Q: The target is a DNA-binding protein, with this sequence: MIDAKQAACALRLPLYWFGDPKMRAKHRIPHYLLGGLVRFRMNELSTWAANSSAAGDSDAEPQESEGASHDGL

The starting antibody Fv, numbered sequentially along each chain, is: VH: EVKLEESGAELVRPGASVTLSCAASGYTFTSYAIHWVKQPPVGGLEWIGTLFPLVGLTAYNQNFKGRATLTADKSSSTAYMELRSLTSEDSAVYYCTRDIDPSDDDGNYYGMEYWGQGTSVTVSS VL: DIQMTQSPSSLSASLGGKVTITCQSSQDVHKYLGWYQHKPGKGPRLLIHYASKLQPDIPSRFSGSGSGRDYSFSISNLEPEDTATYYCLQEAGSYYTFGAGTKLELK

Co-folded model of the target and the binder:
């Protein structure tokens, strides 16, 4: 799992999108809350980016079925 | 004790490249980002880029994109910055700095907490 | 790119006094702003992160506040060791930007 800085760097998106809970909720960014820490899975972020306007032109990128997490509190 | 030891002063010619090193000790090297910051002789600080040593992710200031390359050697806990196509405007002190602990509450803990002593680069012409 | 306007560029103050330095960003930085002290011959020192959170071992006479685009940094009960250049840094966007710096001298 990666933190908000790594997520922002990898996706070339603003850091506050991943660090701010309101922005995570607004953009429906998949994430995990672990004892007050926010963490992300790179494969879930890649799928999210492919399916959102933030990533631009996503193709029919299926989340490839299972293994997908379910609850991004 | 967290310590960042930077390489020694460099005197280089215009158009050349330089590689600066930043040897880290006193903490788990792969657990923290390393930033590089420029201090020109006149003016303030400028962020160059950030390296996440565990996976090799990098981000660069647009002003240095294509001229700067950030790398790390995990076995020696050393970060490197290569700066290419040097001009007199690149004459400056260059700092490496370790990111603040990202494990603080709500993930809103941001900053450059530990700093090296700086490396002076002089581009002669 | 997020631009930072730091004011003033320099100031002079008396021991025991108080000074305030401001940074204004070109867009909302969501409190992703830190304050740094820089003395000659040393690397900068992080004083405050997330606009107002004091780093461990930094005296409470240092303070920060603000939100949105407008941030302030203050030092009260000024001591001789406070002679330095002070910078704000925003880390909200994809790129990080320092303010131009404020040189503080004690008289």
């Amino acid at each position: 799992m990666i933190d908000a800085k790594q997520a922002a760097c990898a996706l070339r998106l603003p850091l506050y999108w991943f660090g701010d809970p309101k922005m995570r909720a607004k953009h429906r960014i998949p994430h995990y809350l672990l004892g007050g820490l926010v963490r992300f899975r790179m494969n879930e972020l890649s799928t999210w980016a492919a399916n959102s306007s933030a990533a631009g032109d996503s193709d029919a990128e299926p989340q490839e079925s299972e293994g997908a997490s379910h609850d991004g509190l | 004790e967290v310590k960042l030891e930077e390489s020694g002063a460099e005197l280089v010619r215009p158009g050349a490249s330089v590689t600066l090193s930043c040897a880290a000790s006193g903490y788990t090297f792969t657990s923290y980002a390393i930033h590089w910051v420029k201090q020109p002789p006149v003016g303030g600080l400028e962020w160059i880029g950030t390296l996440f040593p565990l996976v090799g992710l990098t981000a660069y200031n647009q002003n240095f994109k294509g001229r700067a390359t950030l790398t790390a050697d995990k076995s020696s806990s050393t970060a490197y910055m290569e700066l290419r196509s040097l001009t007199s405007e690149d004459s400056a002190v260059y700092y490496c700095t370790r990111d603040i602990d990202p494990s603080d509450d709500d993930g809103n803990y941001y900053g450059m907490e530990y700093w090296g002593q700086g490396t002076s680069v002089t581009v002669s012409s | 790119d997020i631009q930072m306007t730091q004011s003033p560029s320099s100031l002079s103050a008396s021991l025991g006094g108080k000074v305030t330095i401001t940074c204004q960003s070109s867009q909302d930085v969501h409190k992703y702003l830190g304050w740094y002290q820089h003395k000659p011959g040393k690397g900068p020192r992080l004083l405050i992160h997330y606009a107002s959170k004091l780093q461990p071992d930094i005296p409470s006479r240092f303070s920060g506040s603000g939100s949105g685009r407008d941030y302030s940094f203050s030092i009260s009960n000024l001591e001789p060791e406070d002679t330095a250049t002070y910078y704000c840094l925003q880390e909200a966007g994809s790129y990080y930007t320092f303010g131009a710096g404020t040189k503080l001298e004690l008289k």

A: Every structure and effect described here is computed by prediction, not measured.

Q: Is the VH P102D/D105S variant predicted to be a poorer binder than the starting design?

A: No, a better one. In CDR-H3, P102 only grazes the target, whereas D102 lies against target L37 and forms a salt bridge with R39, despite the like charge of nearby D3. The pose shifts, and the backbone of VH S105 hydrogen-bonds to target R24 and G36. Target G19 trades a hydrogen bond with VL Y32 for one with VH G107. Neither swap can take sole credit, and the pair becomes the baseline.

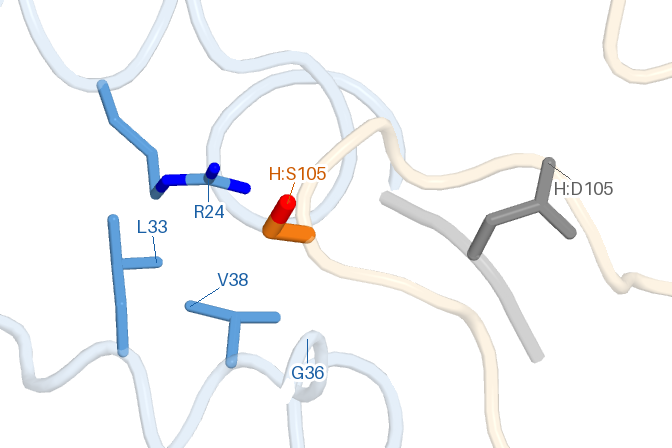
VH D105S near target R24, L33, G36 and V38, with the old side chain gray, the new one orange and target residues blue. These views use one predicted model apiece and draw its polar contacts as dashes; the discussion ignores those that don't recur across predictions.

Q: What happens to predicted binding with VH T58W/A59Y?

A: It weakens. Both CDR-H2 positions originally skim target C9 and R12. Y59 now rests against C9, but W58 gains nothing and the pose moves, perhaps to accommodate the extra bulk.

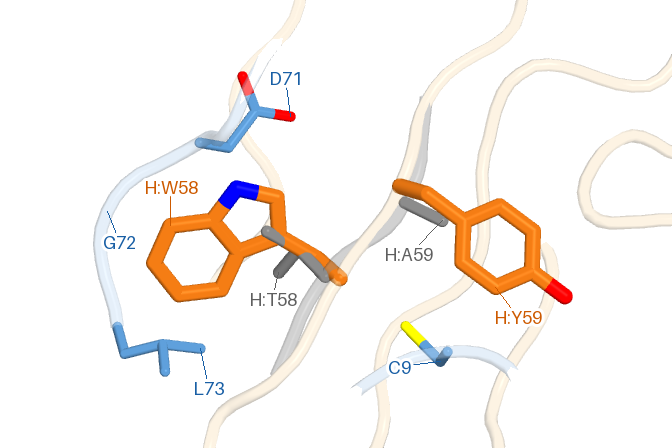
VH T58W/A59Y near target C9, D71, G72 and L73.

Q: Does VH F52N reduce the modelled affinity?

A: Yes, sharply. The CDR-H2 phenylalanine nestles against target K5, Q6 and C9, and with asparagine no reliable pose emerges. A small polar group probably cannot replace the ring's broad contact with this helix.

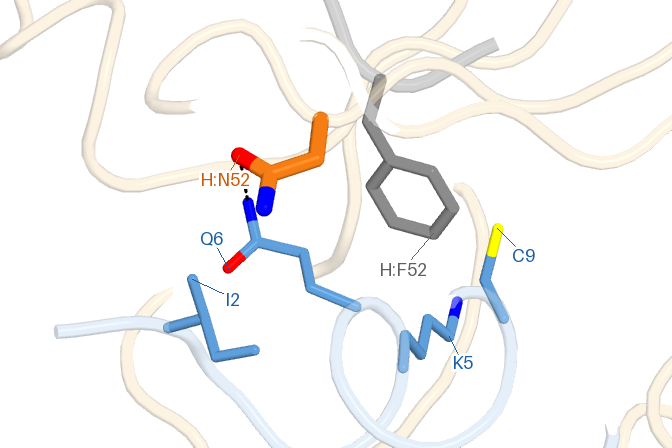
VH F52N near target I2, K5, Q6 and C9.

Q: How does VH L57M/S105A alter predicted recognition?

A: It is essentially unchanged, so the baseline stays. M57 keeps leucine's contacts with target Q6 and A10 and adds C9. VH A105 retains both hydrogen bonds, which use its backbone and need no serine hydroxyl.

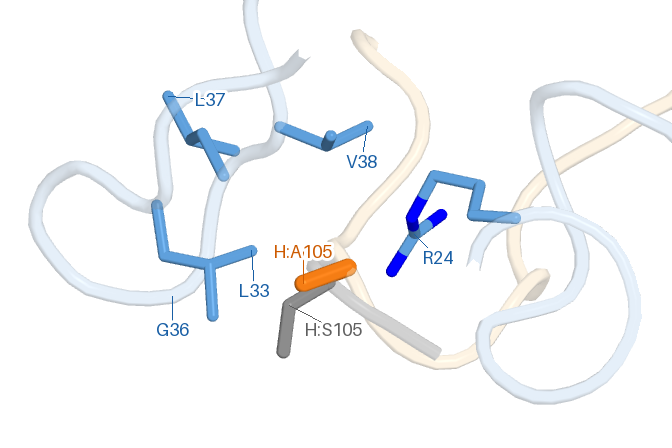
VH S105A near target R24, L33, G36, L37 and V38.

Q: Is VH Y110T expected to be a poorer binder than the baseline?

A: No, about equivalent, and it is not kept. Threonine gives up most of the tyrosine's contact with target K5 and L15. In the shifted pose, VH S105 loses its hydrogen bonds, while VH D102 switches its salt bridge from target R39 to K5, which may compensate.

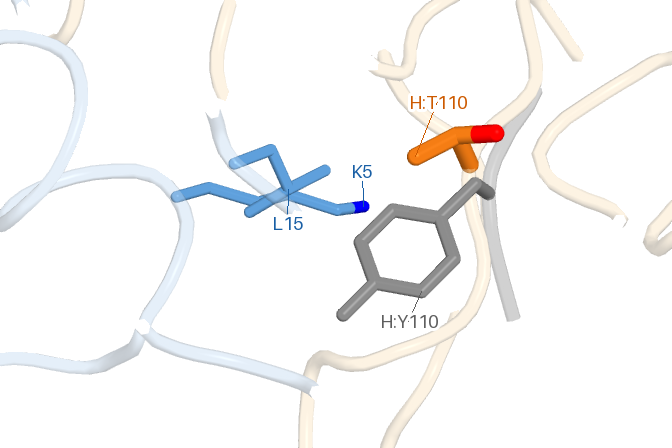
VH Y110T near target K5 and L15.

Q: What if we go with VH F52T/Y110R?

A: Predicted binding gets much weaker, and the complex cannot be placed with confidence. Both rings that meet target K5 are gone, and arginine could repel that lysine. The earlier variants make losing F52 the likelier cause.

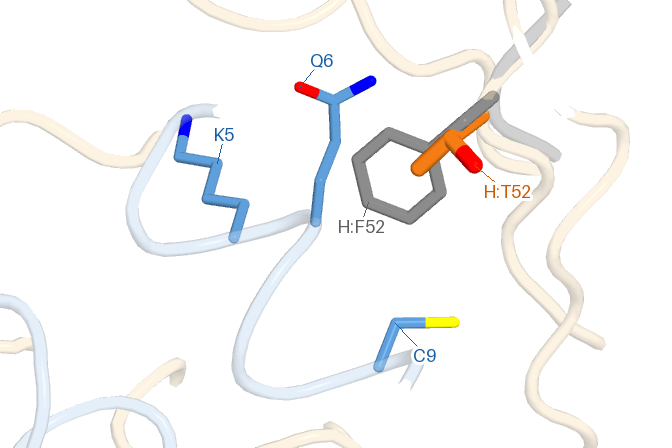
VH F52T overlaid on the earlier pose, near target K5, Q6 and C9.

Q: Does VH Y109W with VL A92L lower the computed affinity?

A: Yes. VH Y109 brushes target K5, but tryptophan finds no steady partner. In CDR-L3, L92 leans on target Y16 and keeps alanine's backbone bond to L15, though not the one to Y16. The pose shifts, costing VH D102 its salt bridge and VH S105 its hydrogen bonds. Either larger side chain could be responsible.

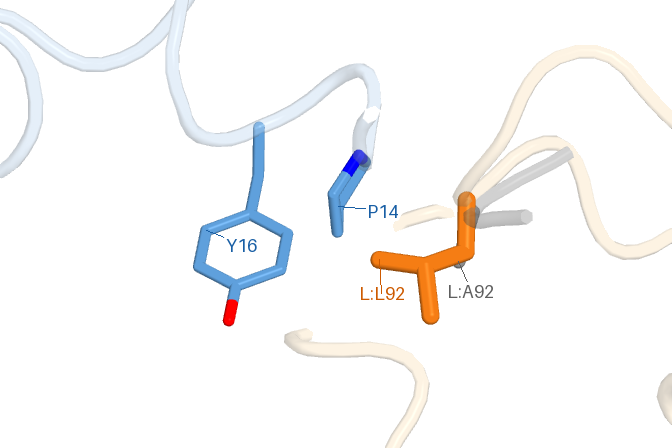
VL A92L near target P14 and Y16.

Q: How does VH F52N with VL A92F affect modelled recognition?

A: It worsens greatly, leaving no dependable pose. F52N does that alone, so this says little about whether phenylalanine suits the site beside target L15 and Y16.

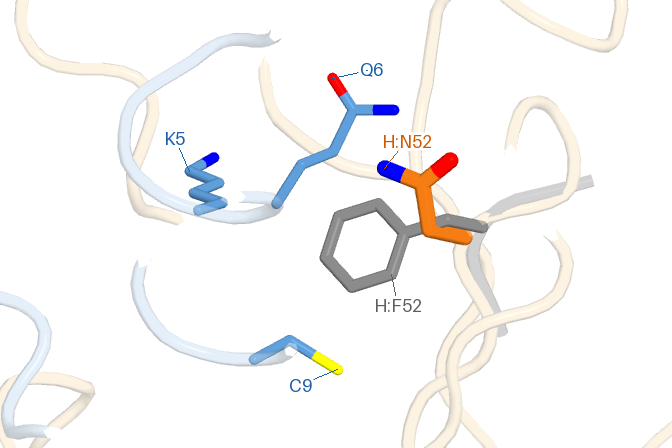
VH F52N overlaid on the earlier pose, near target K5, Q6 and C9.

Q: Is VH I100G with VL S94P a poorer binder in the prediction?

A: No, a better one, and it becomes the baseline. VL S94 hydrogen-bonds to the backbone of target L13; proline instead fits its ring against R12 and L13, and may stiffen CDR-L3. VH position 100 only grazes target K5 either way. VL Y32 and A92 lose hydrogen bonds to target D20 and Y16 respectively, though A92 gains packing against Y16. The two swaps' contributions cannot be separated.

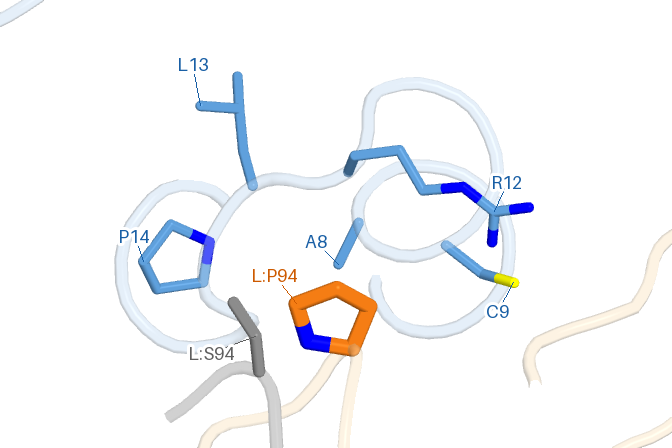
VL S94P near target A8, C9, R12, L13 and P14.

Q: What happens to predicted binding with VH F52N on this baseline?

A: It gets far weaker. A shifted pose does form, but asparagine holds only target Q6, losing K5 and C9. The ring's wide surface again appears to matter.

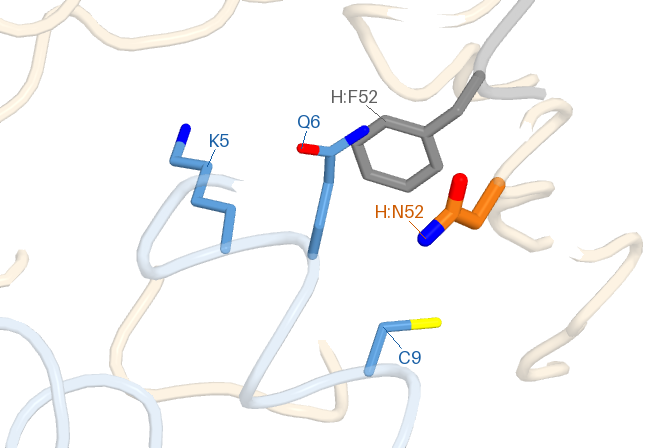
VH F52N near target K5, Q6 and C9.

Q: Does VH L57I reduce the expected affinity?

A: Yes. Leucine here covers target Q6, C9 and A10, while isoleucine misses Q6. Since methionine keeps that contact and is tolerated, branching close to the backbone is probably the wrong shape.

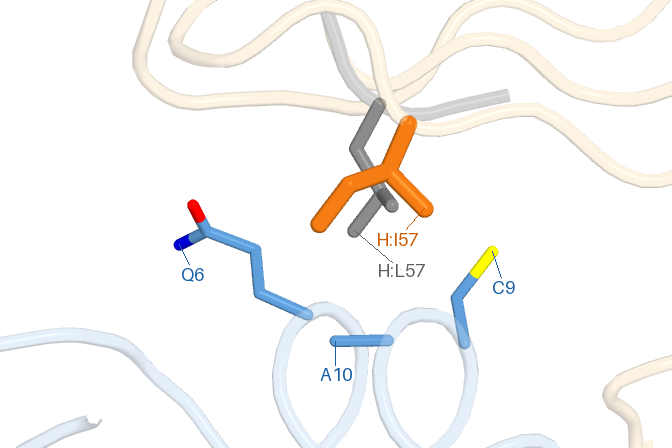
VH L57I near target Q6, C9 and A10.

Q: How does VL E91L change predicted recognition?

A: It worsens. Both side chains make only glancing contact with target L15, and small gains and losses elsewhere offer no clear explanation.

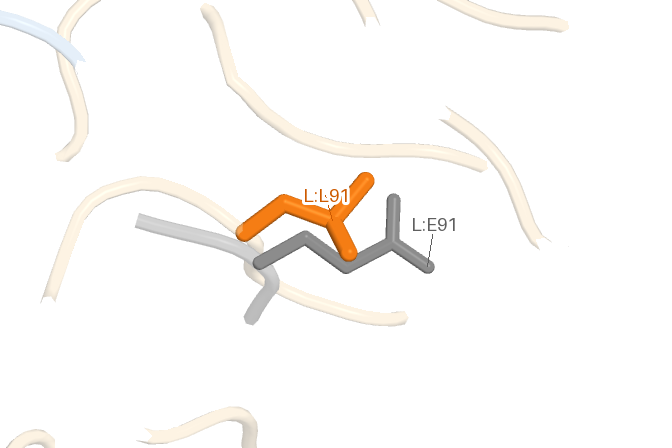
VL E91L, with no target residue close enough to draw.

Q: Is VH S103Y modelled as a poorer binder than the baseline?

A: No, a better one, and it is carried forward. Serine skims target G19 and V38, and tyrosine merely brushes L37, so the benefit is probably indirect. As the pose shifts, VH S105 settles against target L37, and VH Y109 packs against and hydrogen-bonds to target D3.

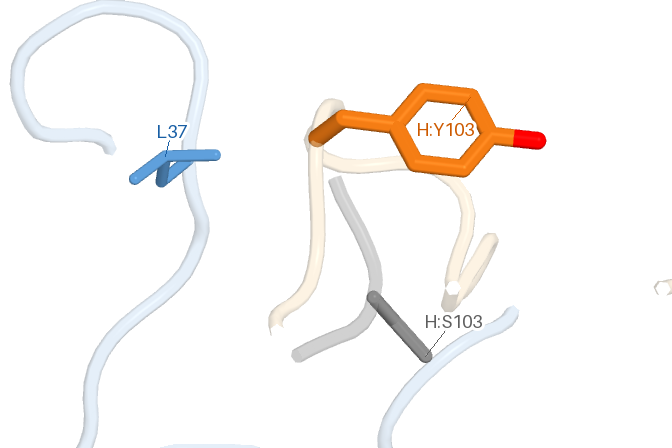
VH S103Y near target L37.

Q: What does VH L54N/D106Y do to predicted binding?

A: Very little, so the baseline stands. Both original residues have only marginal contacts. N54 adds a hydrogen bond to target Q6 and Y106 lies against target P21, but VH Y109 loses its bond to target D3, possibly offsetting them.

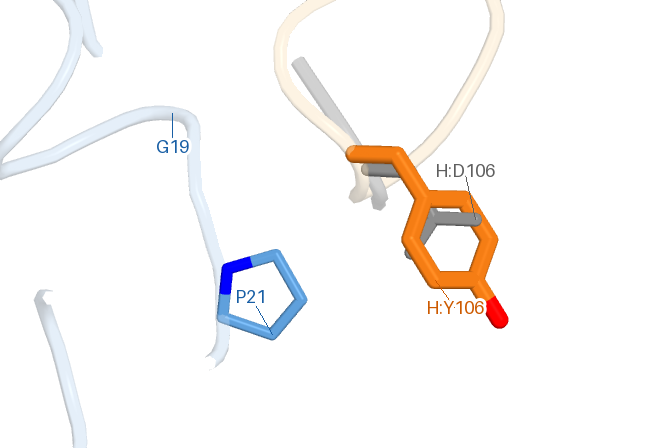
VH D106Y near target G19 and P21.

Q: Does VH L54N alone lower the computed affinity?

A: No, it holds steady, and the swap is not kept. Leucine grazes target M1 and Q6; asparagine again bonds to Q6, in a shifted pose. That bond may do little more than replace one with water.

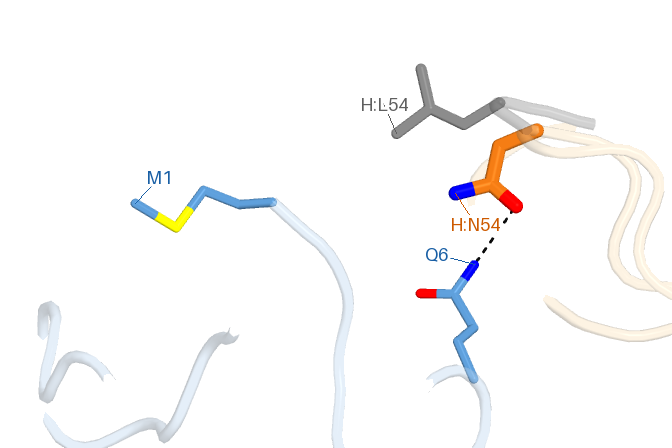
VH L54N near target M1 and Q6.

Q: How does VH F52N with VL E91L alter modelled recognition?

A: It becomes far worse, with no trustworthy pose. Each swap is unfavorable alone, and losing the ring against target K5, Q6 and C9 probably dominates.

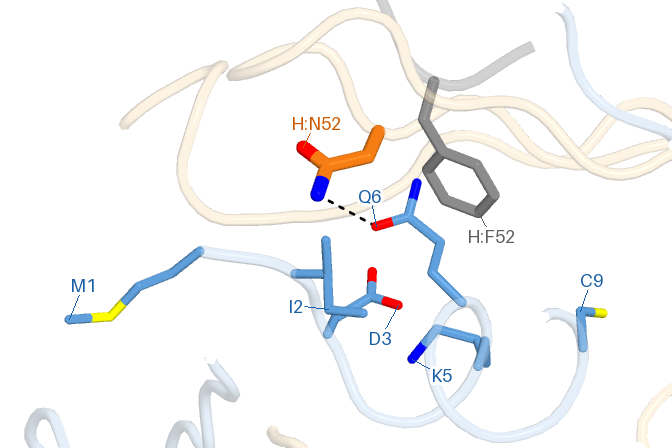
VH F52N near target M1, I2, D3, K5, Q6 and C9.

Q: Is VH D104K predicted to be a poorer binder?

A: Yes, much poorer, although aspartate only lightly touches target G36, L37 and V38. With lysine the pose moves, and VH Y109 loses its hold on target D3 and A4. A positive charge may be unwelcome on a loop that also meets target R24 and R39.

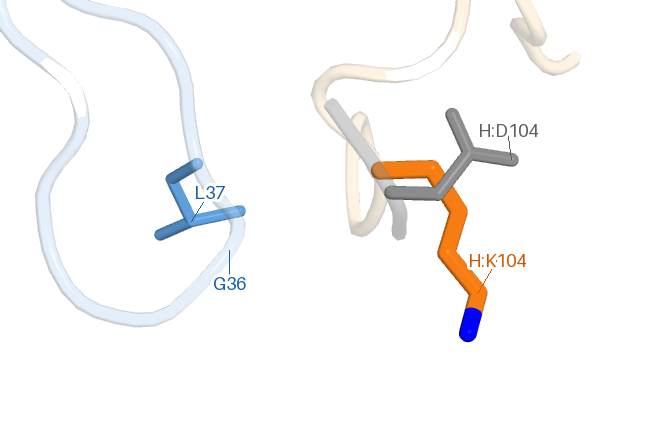
VH D104K near target G36 and L37.

Q: What happens to expected binding with VH D102S?

A: It weakens greatly. Serine removes the like-charge pairing with target D3 but also the salt bridge to R39, which appears to matter more. The pose shifts, and VH S105 and Y109 lose contacts too.

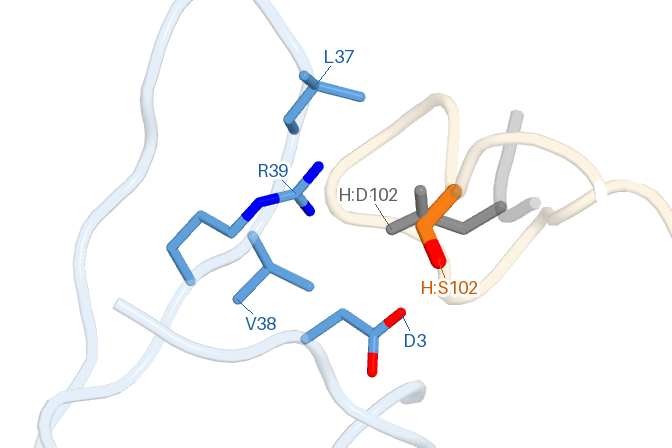
VH D102S near target D3, L37, V38 and R39.

Q: Which design comes out best overall?

A: The one with VH I100G/P102D/S103Y/D105S and VL S94P. It is predicted to bind far better than the start, with moderate confidence in the interface.

Its sequence is: VH: EVKLEESGAELVRPGASVTLSCAASGYTFTSYAIHWVKQPPVGGLEWIGTLFPLVGLTAYNQNFKGRATLTADKSSSTAYMELRSLTSEDSAVYYCTRDGDDYDSDGNYYGMEYWGQGTSVTVSS VL: DIQMTQSPSSLSASLGGKVTITCQSSQDVHKYLGWYQHKPGKGPRLLIHYASKLQPDIPSRFSGSGSGRDYSFSISNLEPEDTATYYCLQEAGPYYTFGAGTKLELK

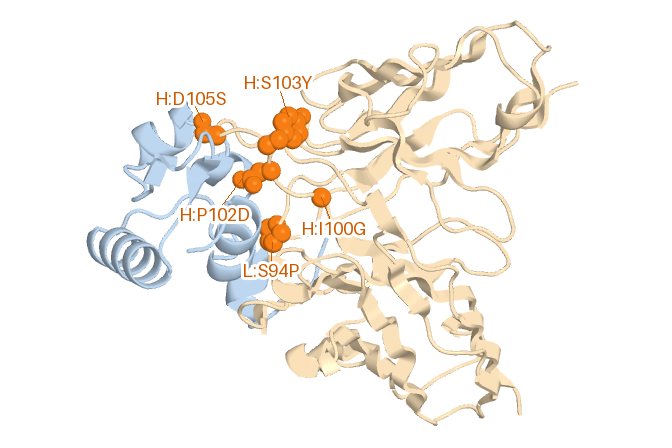
The final complex, with the target pale blue, the binder pale orange and side chains that differ from the start as orange spheres.

Q: What does this target want from a binder?

A: The predictions favor nonpolar cover for the target's K5 to A10 stretch: phenylalanine at VH 52, and leucine or methionine at VH 57. They favor an acidic CDR-H3, with D102 pairing with target R39, D99 with target K5, and D104 retained. A small residue at VH 105 suits the backbone bonds to target R24 and G36, while tyrosine at VH 103 seems to help VH Y109 reach target D3. In VL, H30, Y32 and A92 engage the patch formed by target L15 and Y16, and P94 sits against C9 and R12.

They disfavor small polar residues at VH 52, serine at VH 102, lysine at VH 104, isoleucine at VH 57 and leucine at VL 91. Paired bulky swaps at VH 58 and 59, or at VH 109 and VL 92, also fare worse.